Nanobody mutants against a mycobacterial DUF732 domain

A helical tyrosine sits at the middle of this site on the DUF732 domain-containing protein from Mycobacterium sp. 1465703.0, touched by all three CDR loops of the starting nanobody. Around it lie a loop and a largely acidic stretch of helical surface. The structures here are models, and every verdict on binding is a prediction drawn from them, with nothing measured.

Target: MEYVYDVMVRRHYNFANPDEAVKYGYGICDNLRGNASYAQIMGDVKRDVMPNDEFAANYLVSYAVNLLCPAQIWQLRNSAAGYQPPAQ

Starting nanobody: QVQLQESGGGLVQPGGSLRLSCTASESTPYILRMGWYRQISGKERELVARIILAFGTTDYSDSVKGRFTITRDNTKNTVYLQMNSLKRGDTAVYYCNARGFRSSDGGEIWGQGTQVTVSS

Predicted structure:
Amino acid sequence: MEYVYDVMVRRHYNFANPDEAVKYGYGICDNLRGNASYAQIMGDVKRDVMPNDEFAANYLVSYAVNLLCPAQIWQLRNSAAGYQPPAQ
Amino acid sequence: QVQLQESGGGLVQPGGSLRLSCTASESTPYILRMGWYRQISGKERELVARIILAFGTTDYSDSVKGRFTITRDNTKNTVYLQMNSLKRGDTAVYYCNARGFRSSDGGEIWGQGTQVTVSS
């Protein structure tokens, strides 16, 4: 509910529809529960997001984890420690 | 278990058209990208077209750009590959593919393959 509003209306990600936005967000959550690191998740999300940049990807990952799977926030934060964006 | 059902292959003359379809048996967070690969006889399987379901973003191999179009039916868990201006070099087995994130444990799901033959 709030997640859909934040990613489709407030932030204007170009999700095809609300159901796909929710499915994508739970995909992030499931990947995190499967022990993917912040860097791995960011790598995947950056390829999908338009424009492809660190801020857009980080906001989407953060919205998904905080609003759809808050129990996994610790896991995201722990794996984000020491993260450095790839050199351009 | 998610399964992919393909259809639409066959024999066509050069310059002709075919439309492939691929339906996933259910929608899950482990299916975020769908598309087609092809295997030309004697070669490795190669990407043809892919769509990112969340955004509708498409990716095509250079050999099919401008001739093939991948689309999605939002209501049927189905993607389509419209293949126009077919050439003899497009002859291959075409495989539907579905996957989640690269680091997902869900892995890839493949269809059975459908033969496309371009011959006069």

Numbering is sequential along each chain, with no antibody scheme. The central tyrosine is target Y24, approached by binder L32, A54, F55 and F101. Each mutant is built on the incumbent, the best design so far, and compared with it.

With L32I in CDR1, the binder is predicted to bind more loosely. Leucine lies against target K23 and Y24, while isoleucine keeps only Y24. Elsewhere, binder F55 gains target V49 and binder F101 loses target V45. Branching closer to the backbone probably costs the reach to K23.

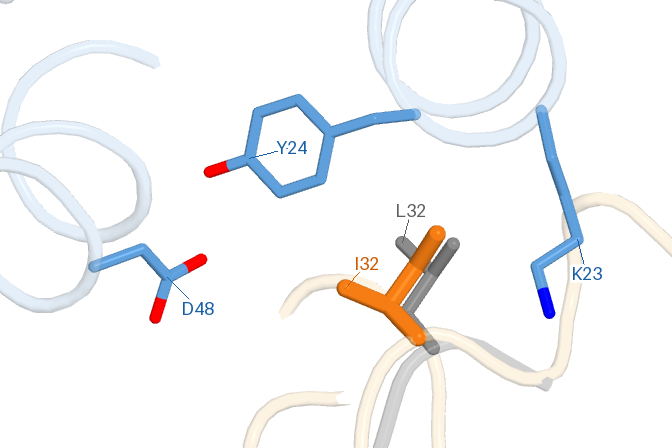
L32I near target K23, Y24 and D48, with the old side chain gray, the new one orange and the target's residues blue. In every panel, a dashed line is a polar contact in that particular model; only those that persist from model to model count as bonds in the text.

Quick pass on L53M plus F55N in CDR2: predicted binding suffers badly. L53 only grazes target A16, E20 and K23, whereas F55 rests on target N14, F15, Y24 and D48. The mutant cannot be placed reliably, and this pair alone does not show which mutation is responsible.

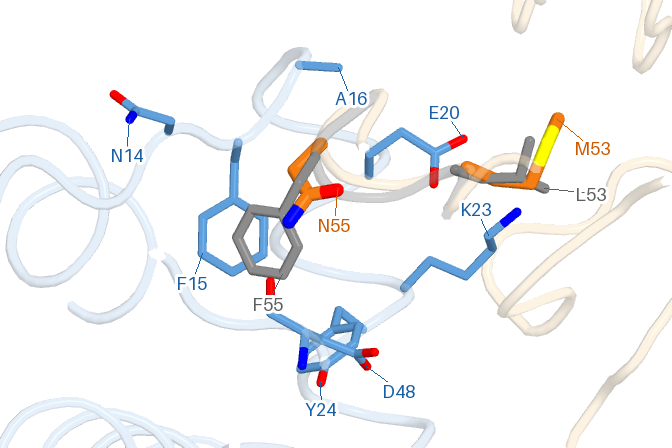
L53M and F55N laid onto the earlier pose, near target N14, F15, A16, E20, K23, Y24 and D48.

I52L on the binder: predicted binding is up against the incumbent. Both isomers pack against target D48 from CDR2, so the contacts do not explain the gain. I52L is carried forward.

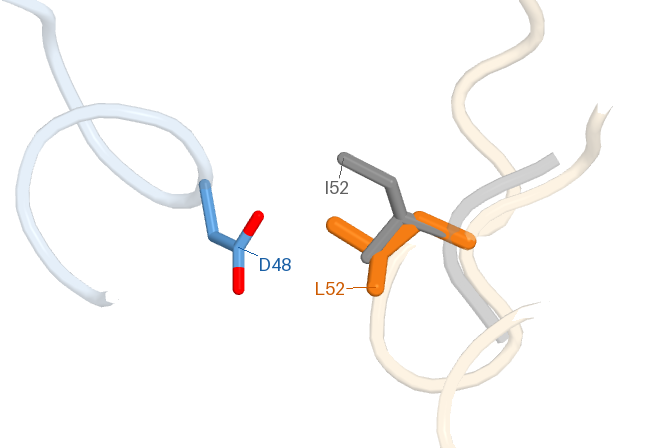
I52L beside target D48.

Once F55L is introduced, modelled binding becomes much looser. In the incumbent, the phenyl ring lies on target Y13, N14, F15 and D48. Leucine yields no dependable pose, suggesting that hydrophobicity cannot replace a broad, flat face here.

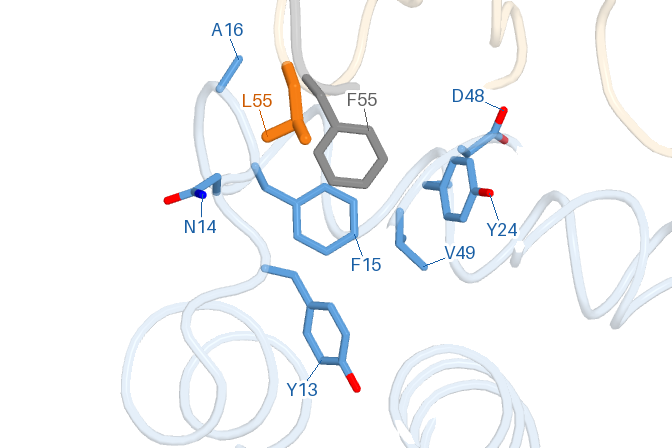
F55L laid onto the earlier pose, near target Y13, N14, F15 and D48.

A look at F55W: it seems to hurt predicted binding severely. Tryptophan keeps an aromatic face for the target's Y13 to F15 loop, yet the model cannot settle on a complex. The larger ring may not fit.

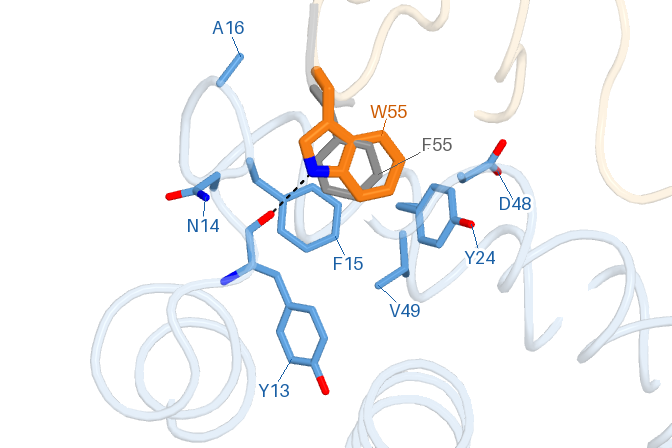
F55W near target Y13, N14, F15 and D48.

F55N alone on the binder: predicted binding is far down. A small polar amide replaces the ring against the target loop and D48, and the placement becomes uncertain. This mutation would suffice to explain the earlier double mutant, leaving the effect of L53M unknown.

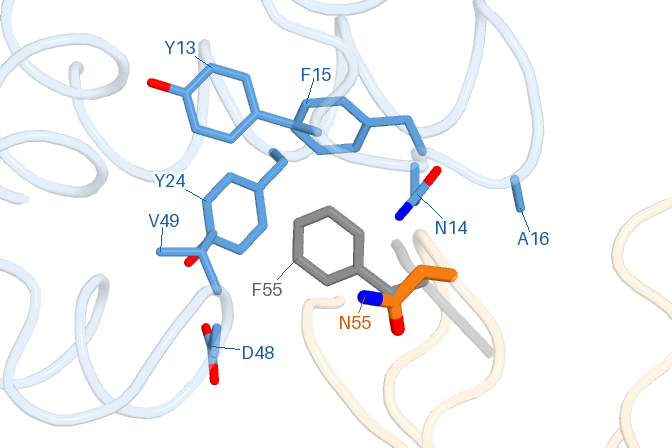
F55N laid onto the earlier pose, near target Y13, N14, F15 and D48.

With R33H in CDR1, the binder is expected to hold the target far more loosely. Arginine forms a salt bridge with target D48, and histidine gives no reliable pose. Shorter and mostly neutral, it probably cannot sustain that pairing.

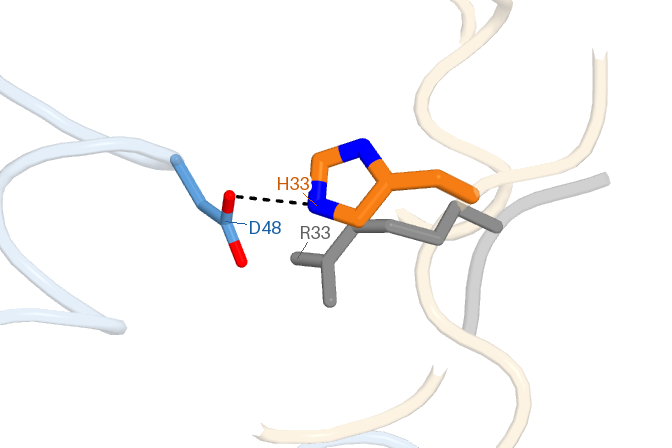
R33H beside target D48.

Quick pass on L53F: a large predicted loss. Leucine brushes target A16, E20 and K23, while phenylalanine brushes only E20 and the pose shifts. Binder P29 loses target Y26, binder I31 loses its backbone hydrogen bond to target K23, and binder F55 loses target Y13. Binder R99 gains a salt bridge to target D44, but binder R33 now sits near the like charge of target R47. The ring may be levering the binder out of position.

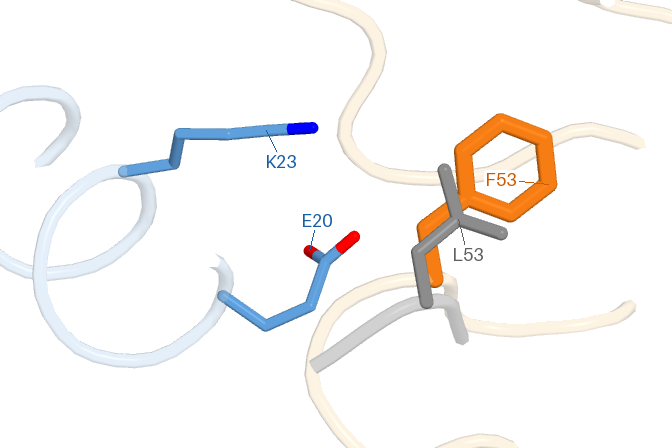
L53F near target E20 and K23.

P29V on the binder: computed binding falls far below the incumbent's. Proline packs against target Y26, and the valine mutant has no trustworthy placement. Proline also restricts the backbone, so the loss may involve the shape of CDR1 as well as that contact.

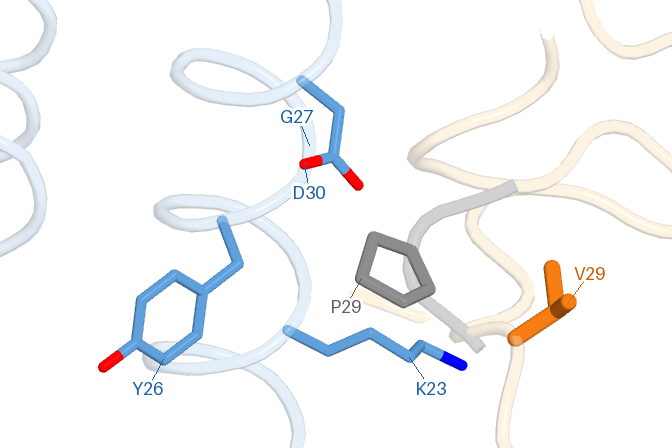
P29V laid onto the earlier pose, near target K23, Y26, G27 and D30.

Once R102E is introduced in CDR3, the binder is predicted to bind more tightly. Arginine makes a backbone hydrogen bond to target D44 but puts its positive charge near target R47. Glutamate packs against R47 instead. Relief of that repulsion plausibly outweighs losing the D44 bond and a backbone hydrogen bond from binder S104 to target N31. R102E joins I52L in the incumbent.

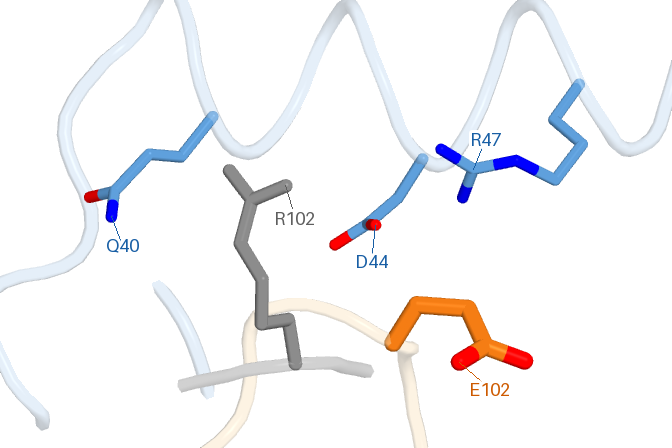
R102E near target Q40, D44 and R47.

A look at S103V: it seems to hurt modelled binding sharply. Serine hydrogen-bonds to target N31 and D44. Valine keeps only the backbone bond to D44 and leans on target Q40, while binder E102 gains a backbone bond to D44. Neither addition appears to make up for the missing hydroxyl.

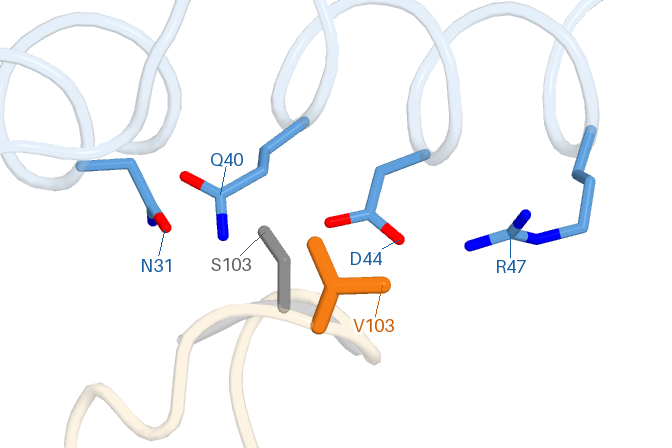
S103V among target N31, Q40, D44 and R47.

F55V on the binder: predicted binding is far down. The ring now spans target Y13, N14, F15, Y24, D48 and V49. Valine is probably too short to cover this patch, and no convincing complex emerges.

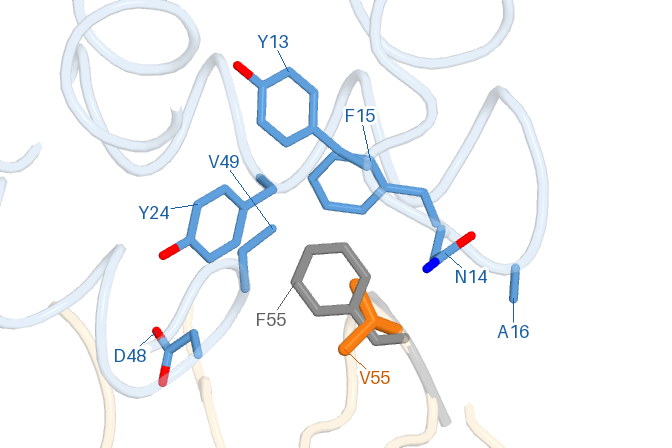
F55V near target Y13, N14, F15, Y24, D48 and V49.

With L53I in place, expected binding is much looser. Isoleucine still skims target E20 and K23 but leaves A16, and binder F55 loses target Y13. These small changes hardly account for the drop. Since L53F also cost that Y13 contact, leucine may help position CDR2.

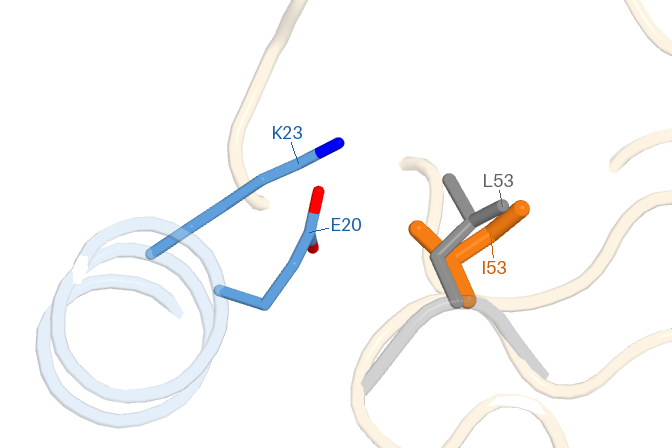
L53I near target E20 and K23.

Quick pass on Y30V in CDR1: predicted binding drops steeply. Tyrosine packs against target D30, and with valine the model finds no secure pose. The cause could be the lost contact or the effect of a beta-branched residue on the loop.

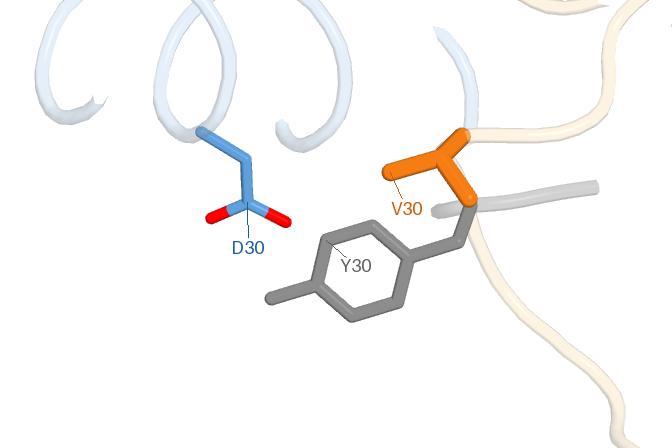
Y30V beside target D30.

R33E on the binder: modelled binding is far below the incumbent's. The salt bridge partner of target D48 becomes an acid itself, and the pose is no longer dependable. Together with R33H, this suggests a need for a long, positive side chain.

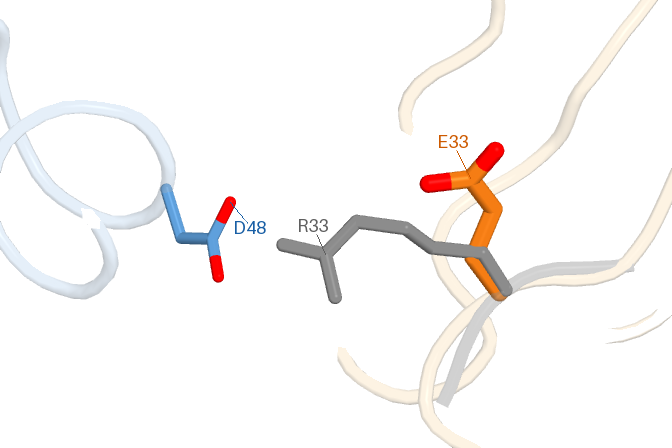
R33E laid onto the earlier pose, beside target D48.

Once T28H is introduced in CDR1, the binder is predicted to bind more loosely. Threonine and histidine both make only glancing contact with target K23, and binder N74 in the framework picks up target E20. The contacts offer no clear reason for the loss.

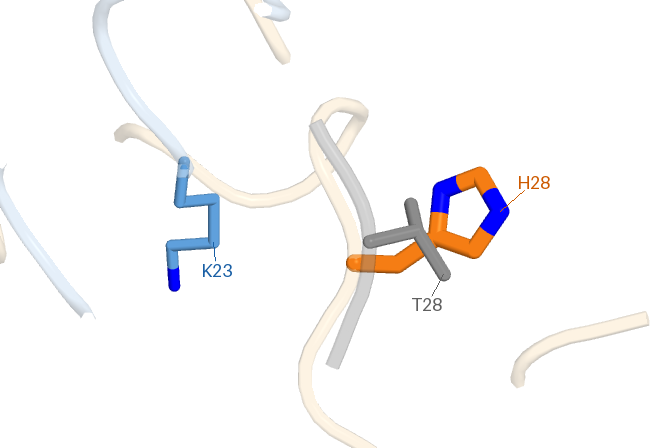
T28H beside target K23.

A look at E102D: it seems binding-neutral in the prediction. Glutamate packs against target R47, while the shorter aspartate forms a salt bridge with it but also comes near acidic target D44. Attraction and repulsion may cancel, and the incumbent keeps E102.

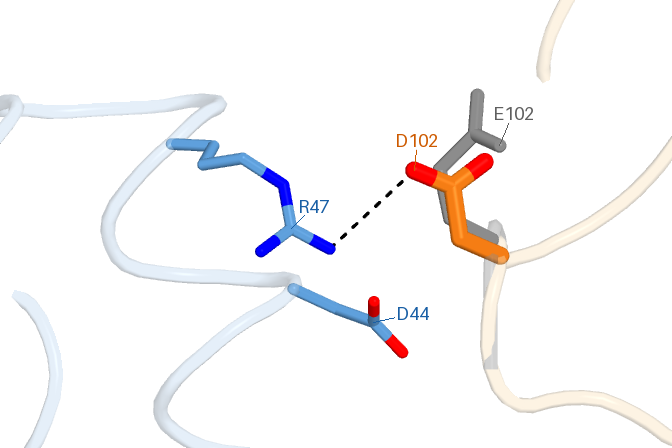
E102D near target D44 and R47.

F55L on the binder, this time with E102 present: predicted binding is far down. The ring's spread from the target loop across to Y24, D48 and V49 again gives way to an uncertain pose. The altered CDR3 does not rescue leucine.

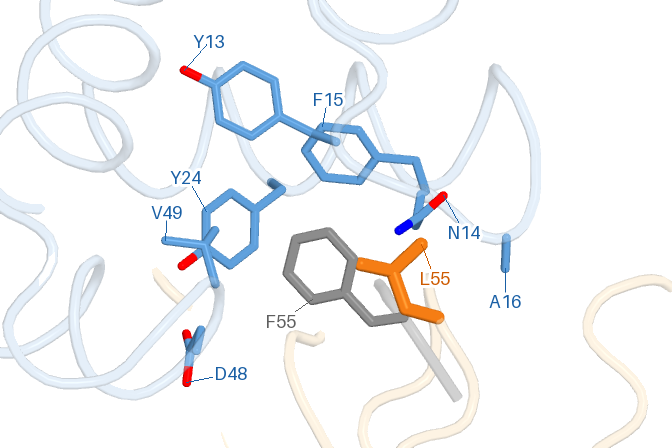
F55L laid onto the earlier pose, near target Y13, N14, F15, Y24, D48 and V49.

With Y30N and G56N together, the binder is predicted to bind more tightly. Binder N30 gives up the tyrosine's packing on target D30 and has no stable partner. In CDR2, N56 just reaches target A16, where glycine made no lasting contact. Binder S27 gains a hydrogen bond to target K23, and binder F55 loses target Y24. Neither mutation can be credited alone, but the D30 contact looks dispensable, so its loss is unlikely to be the whole explanation for Y30V. Both mutations are kept.

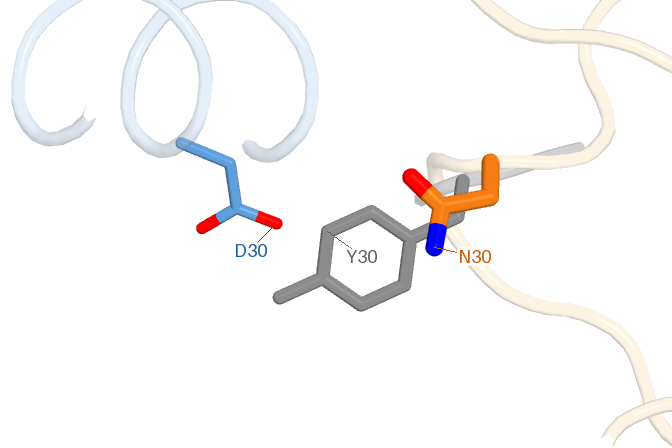
Y30N beside target D30.

The best design overall carries Y30N, I52L, G56N and R102E. Its interface is modelled with confidence, and its predicted binding is far better than the starting nanobody's.

Final nanobody: QVQLQESGGGLVQPGGSLRLSCTASESTPNILRMGWYRQISGKERELVARILLAFNTTDYSDSVKGRFTITRDNTKNTVYLQMNSLKRGDTAVYYCNARGFESSDGGEIWGQGTQVTVSS

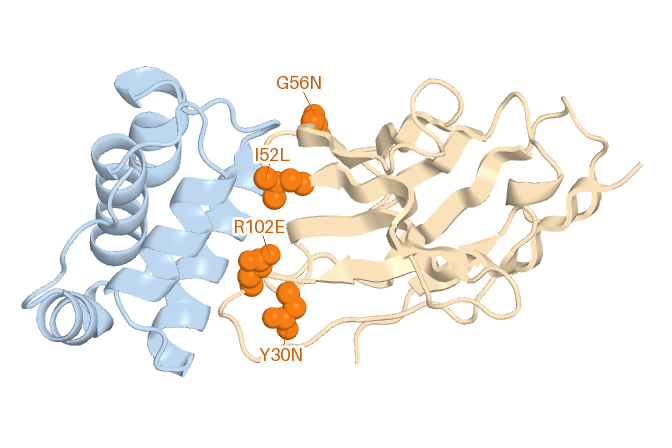
The whole final complex, target pale blue and binder pale orange, with side chains that differ from the start as orange spheres.

For this target, the predictions favor phenylalanine at binder position 55, against target N14, F15 and D48, where smaller, polar and larger replacements all fare much worse. They favor complementary charges, with binder R33 facing target D48 and an acid at 102 facing target R47, which the final E102 meets in a salt bridge. Serine at 103 supplies a hydroxyl for target N31 and D44. Proline at 29 suits target Y26, and leucine is preferred to isoleucine at binder positions 32, 52 and 53.

Other contacts persist but are untested by mutation: binder F101 on target Y24, G27, I28 and D44, the backbone bonds from binder A54 to target A16 and from binder I31 to target K23, and the salt bridge from binder R72 to target E20. The models argue against a positive charge near target R47, an acid opposite target D48, added bulk at binder 53, histidine at 28, and valine at 29, 30 or 103. Asparagines at binder 30 and 56 are supported only as a pair.